Biochemist: The target is an AraC family ligand binding domain-containing protein from Lactobacillaceae.

Target sequence: MQIQHENVQVMPGLPFKYYEHSPLTSINVAPHWHQGIELNCLTAGDTLKFVTDGKTAEYRPGDIWAVNRRSVHSASGIPNADWEEFGLIIDDDFLQAQLPESTNWQITLVGPQASKIAPTAYTDIRAHLIAIHDLLTQGATDLVRLSVLSHFL

Starting minibinder: DDDDERERIYRRILGLLAIIILQLLEENPSEEEAERLADAFGRLFGVDDEDNEELQEYLRRVLRRRRRRQ

Computed backbone of the complex, before any changes:
Amino acid sequence: MQIQHENVQVMPGLPFKYYEHSPLTSINVAPHWHQGIELNCLTAGDTLKFVTDGKTAEYRPGDIWAVNRRSVHSASGIPNADWEEFGLIIDDDFLQAQLPESTNWQITLVGPQASKIAPTAYTDIRAHLIAIHDLLTQGATDLVRLSVLSHFL
Amino acid sequence: DDDDERERIYRRILGLLAIIILQLLEENPSEEEAERLADAFGRLFGVDDEDNEELQEYLRRVLRRRRRRQ
Repeated sequence: MQIQHENVQVMPGLPFKYYEHSPLTSINVAPHWHQGIELNCLTAGDTLKFVTDGKTAEYRPGDIWAVNRRSVHSASGIPNADWEEFGLIIDDDFLQAQLPESTNWQITLVGPQASKIAPTAYTDIRAHLIAIHDLLTQGATDLVRLSVLSHFL
Repeated sequence: DDDDERERIYRRILGLLAIIILQLLEENPSEEEAERLADAFGRLFGVDDEDNEELQEYLRRVLRRRRRRQ
């Protein structure tokens, strides 16, 4: 099995790539990696199997999680589960230029364990991710254009 | 106008992203770190309180907490 490198292209005017899964299809993301930190939110569907650096996790609607820099990850979910899932990949050159302290960052505050350890931060991060999603998907002209761009790969 | 509304939406998205990044820090962020992120993502020089009220309130809470610890 070949592990793909994704060369992430951010949206014009925003320091991240945005993507969302199309409803009514299965989730099948082959193993890949990219330089930027990834943040994910699952709002509807079934149990999503997610593998990061050989470790399997199961996520359910309401869960958020992170993929740290250069971690190899893959995802699978059954068809016909009415999936609603979106994510951001933060441009790492931008992040390191503005916050050099982040170079050795390992994100641990998201995911099911983080919801028990830091429930206020977990809930706030989820709400802010959903707010970004809502802003990007509202408005037919500009936000539709942004959504089309985010579906490239 | 449509261009003004699009820029307002982008500024709000950047403010929310800055808040998320600050919340992912395991330690309380320094005032300098918070200002760098807010400037980079929320365009501090061009953002008024209404467009980024949530980011401004978060920064006030972080700065208040830091003062109490000192």

Nothing here is measured in a lab; every structure and outcome is a computational prediction.

What does A40E do? The binder's Ala40, in helix 2, only grazes the target's Gln98.

Structural biologist: Predicted affinity is essentially unchanged. Glutamate also just brushes Gln98, so the starting design remains the template.

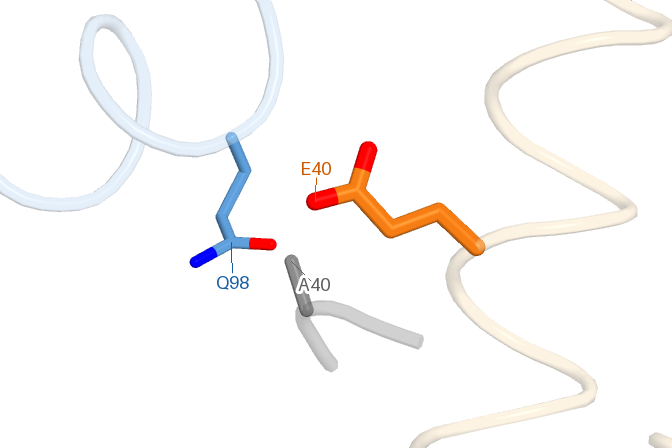
A40E beside the target's Gln98, with the old side chain gray, the new one orange and target residues blue. Dashes in these pictures mark polar contacts in a single prediction; some don't hold up in repeat predictions, and the text doesn't count them.

Biochemist: And L16E? In helix 1, Leu16 rests against the target's His128, Ala131 and Ile132.

Structural biologist: Predicted affinity holds steady. Glutamate keeps the contacts with Ala131 and Ile132 and hydrogen-bonds to His128, while the binder's Gln23 loses its own bond to that histidine, perhaps an even trade.

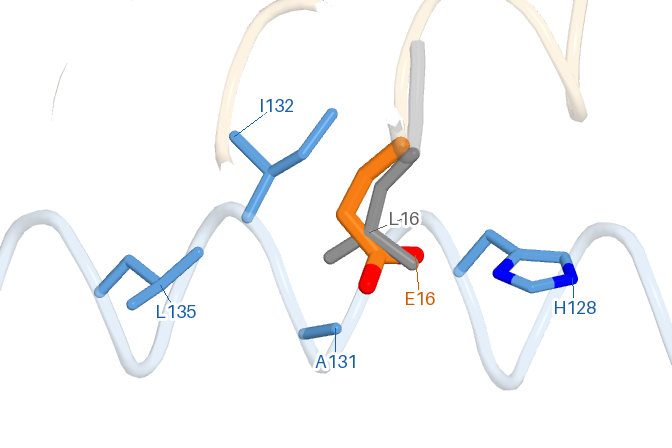
L16E with the target's His128, Ala131, Ile132 and Leu135.

Biochemist: Glu54, in helix 3, hydrogen-bonds to the target's His128. What about E54D?

Structural biologist: There is no real change in predicted affinity. The shorter aspartate makes no lasting target contact, suggesting the bond contributes little.

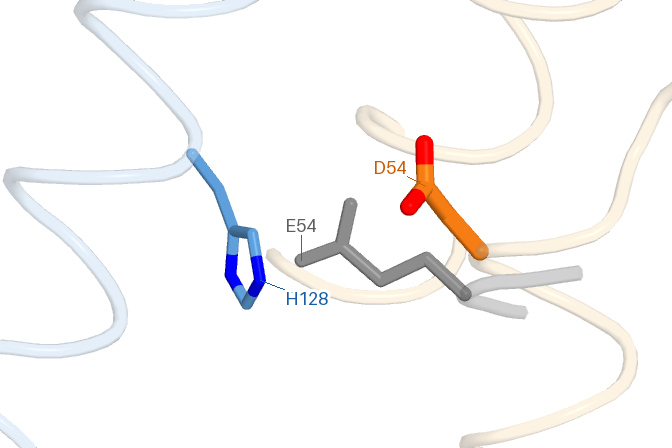
E54D and the target's His128.

Biochemist: The binder's Leu14 lies against the target's Leu14 and Pro15. How does L14Y fare?

Structural biologist: Predicted affinity stays level. Tyrosine preserves both contacts and adds a hydrogen bond to the target's Gly13 backbone, but binder Ile21 leaves target Leu95.

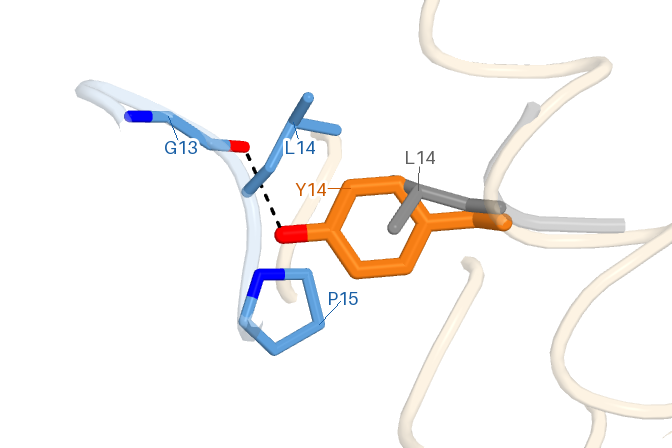
L14Y with the target's Gly13, Leu14 and Pro15.

Biochemist: What if E54A removes the carboxylate that bonds to the target's His128?

Structural biologist: Predicted affinity is about the same. Alanine has no stable target contact, so the charge also seems dispensable.

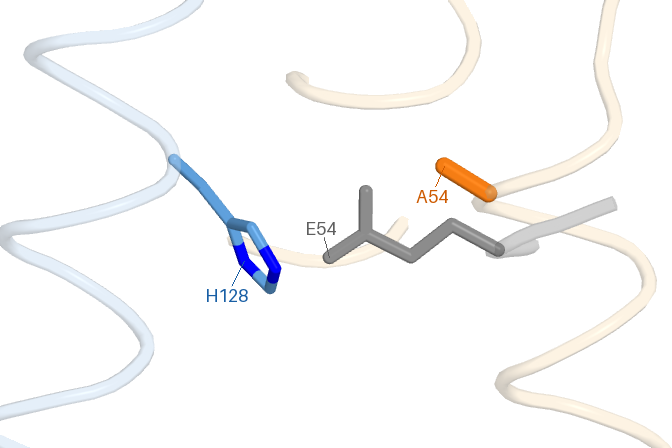
E54A and the target's His128.

Biochemist: How about L16M, replacing the leucine against the target's His128, Ala131 and Ile132?

Structural biologist: It leaves predicted affinity where it was. Flexible methionine retains those neighbors and reaches Leu135, while binder Gln23 loses its bond to His128. The position appears tolerant.

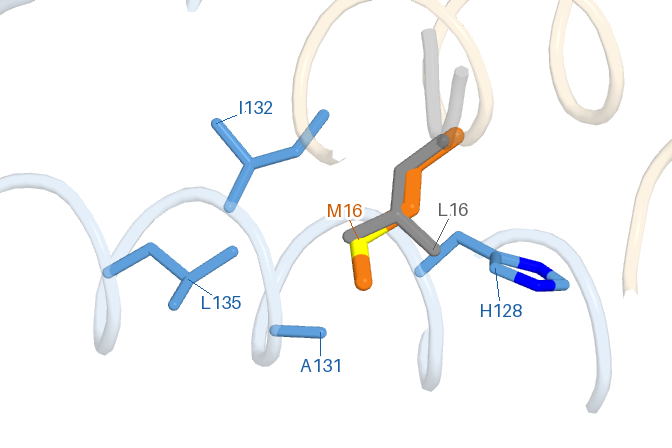
L16M among the target's His128, Ala131, Ile132 and Leu135.

Biochemist: Take R12L, I20H and I21M together. Arg12 touches the target's Leu135, Ile20 its His128 and Leu129, and Ile21 its Leu95 and Trp105.

Structural biologist: Predicted affinity decreases sharply, and the binder cannot be placed reliably. Polar histidine may suit the hydrophobic site of Ile20 poorly, but no substitution can be blamed individually.

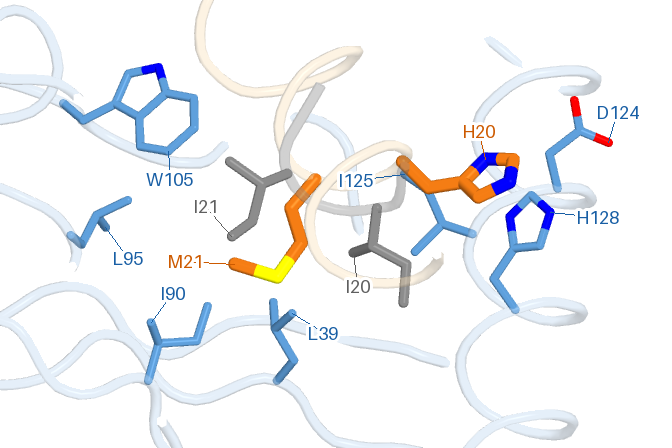
I20H and I21M laid onto the template's pose, near the target's Leu95, Trp105, Ile125 and His128.

Biochemist: What happens when E54T replaces the glutamate bonded to the target's His128?

Structural biologist: Predicted affinity is much as before. Threonine finds no steady partner, so three different replacements give up that bond without evident cost.

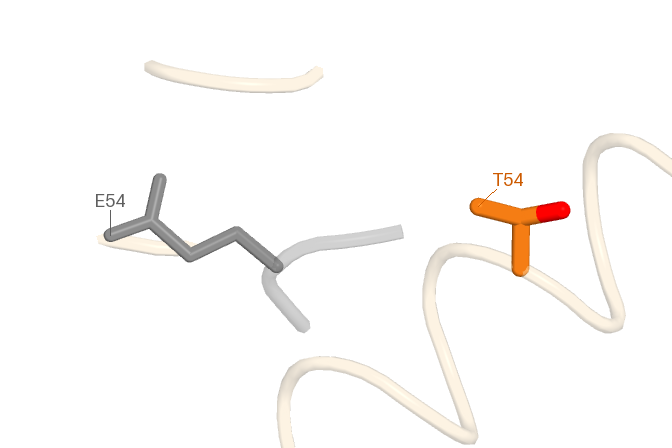
E54T, with the old binder laid onto the new pose and no target residue close enough to draw.

Biochemist: Consider I20V, E26R and F41Y. Ile20 contacts the target's His128 and Leu129, while Glu26 and Phe41 have no consistent target contact.

Structural biologist: The combination is neutral for predicted affinity. Valine keeps both contacts, and the arginine and tyrosine remain unengaged. A smaller branched hydrophobe apparently suffices at position 20.

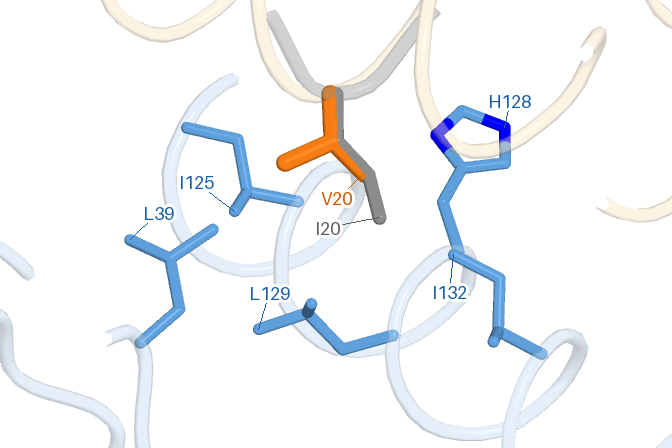
I20V with the target's Ile125, His128, Leu129 and Ile132.

Biochemist: Leu24, at the end of helix 1, nestles against the target's Leu39, Ile107 and Ile125. What does L24E do?

Structural biologist: It brings a large decrease in predicted affinity, and no trustworthy binding arrangement emerges. Burying a carboxylate among those hydrocarbon side chains would probably strip away its water without supplying a partner.

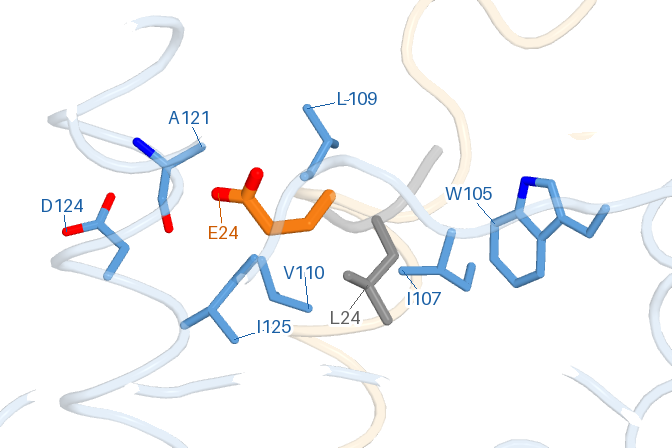
L24E laid onto the template's pose, near the target's Trp105, Ile107 and Ile125.

Biochemist: And I13L, Q23R and R36Y? On the target, Ile13 contacts Leu14, Phe16, Ile132, Leu135 and Leu136. Gln23 hydrogen-bonds to Asp124 and His128 and touches Ile125, and Arg36 forms a salt bridge with Glu101.

Structural biologist: Predicted affinity shows no clear shift. Leu13 keeps its predecessor's contacts except Phe16, Arg23 forms a salt bridge with Asp124, and Tyr36 lies against the target's Leu99 and Pro100. Gains and losses may cancel.

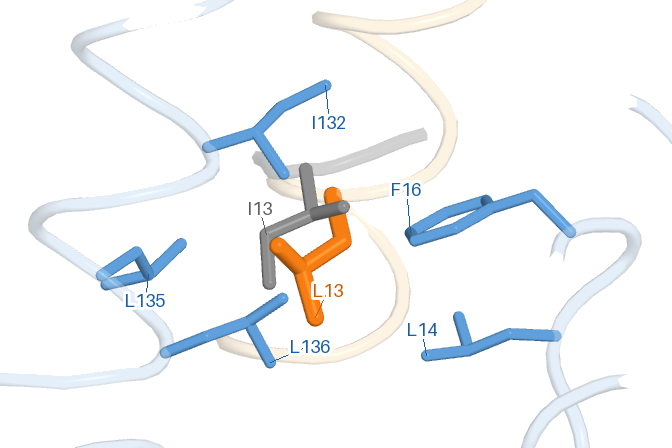
I13L with the target's Leu14, Phe16, Ile132, Leu135 and Leu136.

Biochemist: What about Q23Y, L25E and R36M? Gln23 bonds to the target's Asp124 and His128, Leu25 leans on its Trp105, and Arg36 pairs with its Glu101.

Structural biologist: Predicted affinity decreases, and the binder docks differently. Tyr23 now skims the target's Gly13, Leu14, Pro15 and Phe94, Glu25 grazes Leu135, and Met36 has no steady contact. Losing polar and hydrophobic anchors together may unseat it, though their effects cannot be separated.

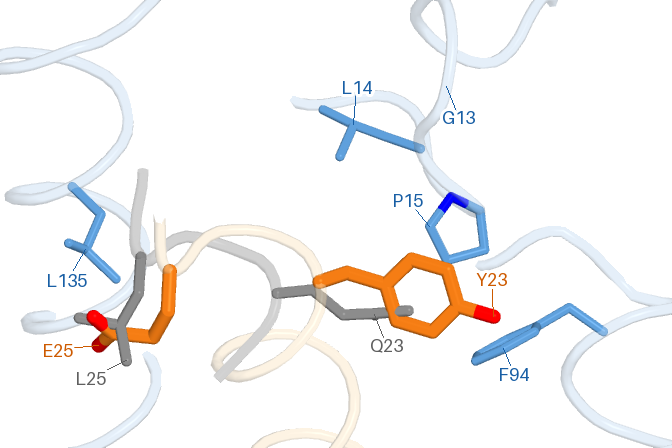
Q23Y and L25E, with the old binder laid onto the new pose, near the target's Gly13, Leu14, Pro15, Phe94 and Leu135.

Biochemist: How does L25F alone fare? That leucine, in the loop after helix 1, touches the target's Trp105.

Structural biologist: Predicted affinity increases, and this mutant becomes the template. Phenylalanine contacts the target's Ile37, Ser102, Trp105 and Ile107, probably filling a largely hydrophobic hollow more completely. Binder Leu24 also trades Ile107 for Ile37 and gains a backbone-to-backbone hydrogen bond with target Thr108.

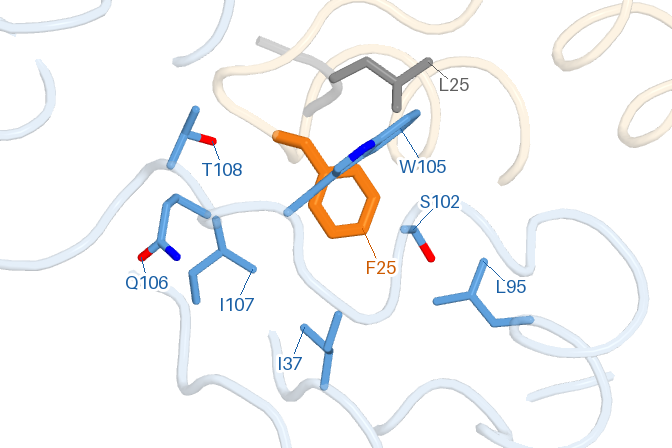
L25F among the target's Ile37, Ser102, Trp105 and Ile107.

Biochemist: On that template, what do I13V, L16H and Q23E do? Ile13 contacts the target's Phe16, Ile132, Leu135 and Leu136; Leu16 its His128, Ala131 and Ile132; and Gln23 its Ala121, Asp124 and Ile125.

Structural biologist: Together they increase predicted affinity, and all three enter the template. Val13 and His16 keep the old contacts, and His16 adds a hydrogen bond to His128. Glu23 sits near Asp124, normally a repulsive pairing, but binder Arg69 gains a salt bridge to that aspartate. The new bonds may help, although Glu16 bonded to His128 without benefit, and no substitution can take the credit alone.

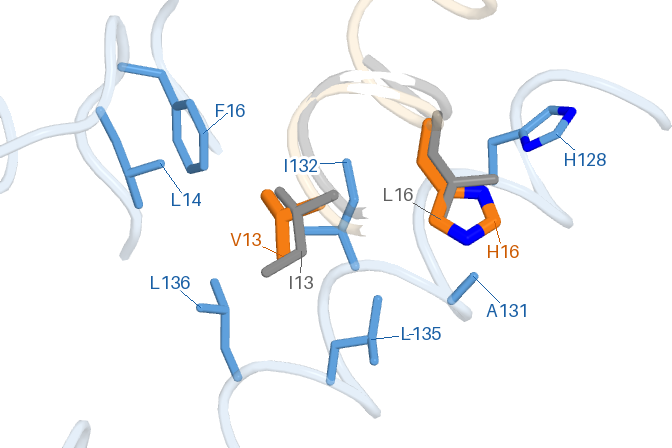
I13V and L16H with the target's Phe16, His128, Ala131, Ile132, Leu135 and Leu136.

Biochemist: Ile19 rests against the target's His128. What comes of I19K?

Structural biologist: Predicted affinity decreases, so the template stands. Lysine still touches His128, but the binder shifts: Leu24 and Phe25 lose the target's Ile37, and the backbone bond to Thr108 disappears. The local contact doesn't explain why.

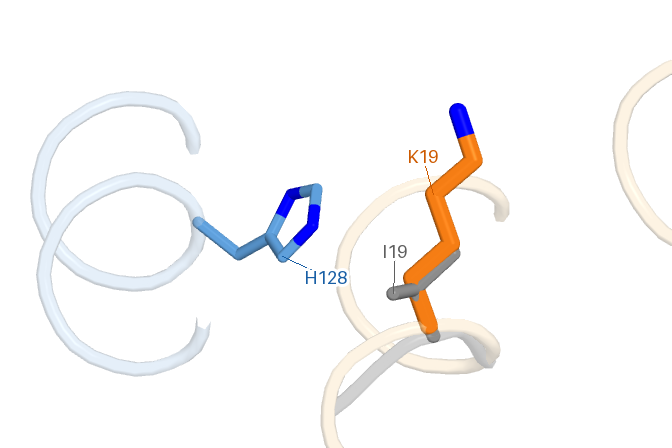
I19K against the target's His128.

Biochemist: And E26V, N28H and A40G? Glu26 contacts the target's Gln106 and bonds to it backbone to backbone, Asn28 has no steady partner, and Ala40 sits against the target's Phe94 and Gln98.

Structural biologist: Predicted affinity decreases steeply. Val26 touches the target's Trp105 instead, His28 stays unengaged, and Gly40 hardly reaches Phe94 and Gln98. The backbone bonds to Gln106 and Thr108 are both gone. A rearranged loop could be responsible, as could glycine loosening helix 2.

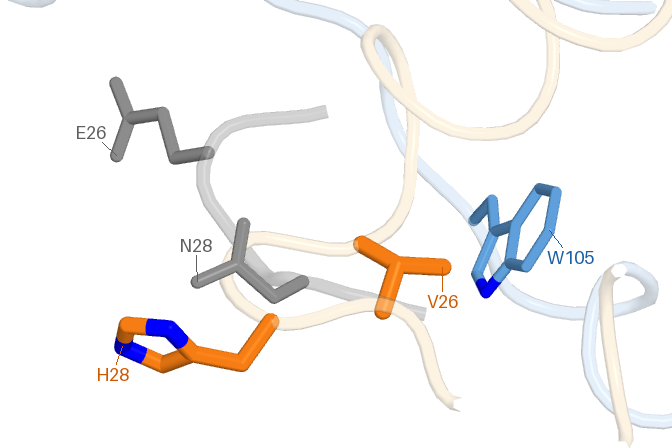
E26V and N28H, with the old binder laid onto the new pose, near the target's Trp105.

Biochemist: Which design is best overall?

Structural biologist: The one carrying I13V, L16H, Q23E and L25F. Its predicted affinity is far above the starting design's, and its interface is modelled confidently.

Final sequence: DDDDERERIYRRVLGHLAIIILELFEENPSEEEAERLADAFGRLFGVDDEDNEELQEYLRRVLRRRRRRQ

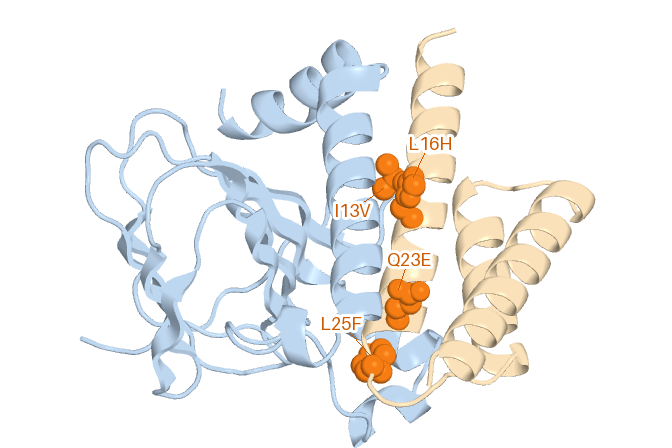
The final complex, with the target pale blue, the binder pale orange and side chains that differ from the start as orange spheres.

Biochemist: So what does this target want from a binder?

Structural biologist: The predictions favor a hydrophobic face on helix 1, with aliphatic side chains at 13, 17, 20 and 21 against the target's Phe16, Leu95, Leu129, Ile132 and Leu136. They favor leucine at 24 and phenylalanine at 25, by the target's Ile37 and Trp105, with the surrounding backbone bonded to its Gln106 and Thr108. In helix 2, nonpolar residues at 37, 40 and 41 cover the target's Phe94.

Position 16 accepts varied side chains, with histidine bonding to target His128 in the best design, and position 54 seems free to vary. Arginines at 36 and 69 complement the target's Glu101 and Asp124, though neither is shown to be essential. The predictions argue against glutamate at 24 and lysine at 19, and suggest caution with histidine at 20, glutamate at 25, valine at 26 and glycine at 40, each seen only alongside other substitutions.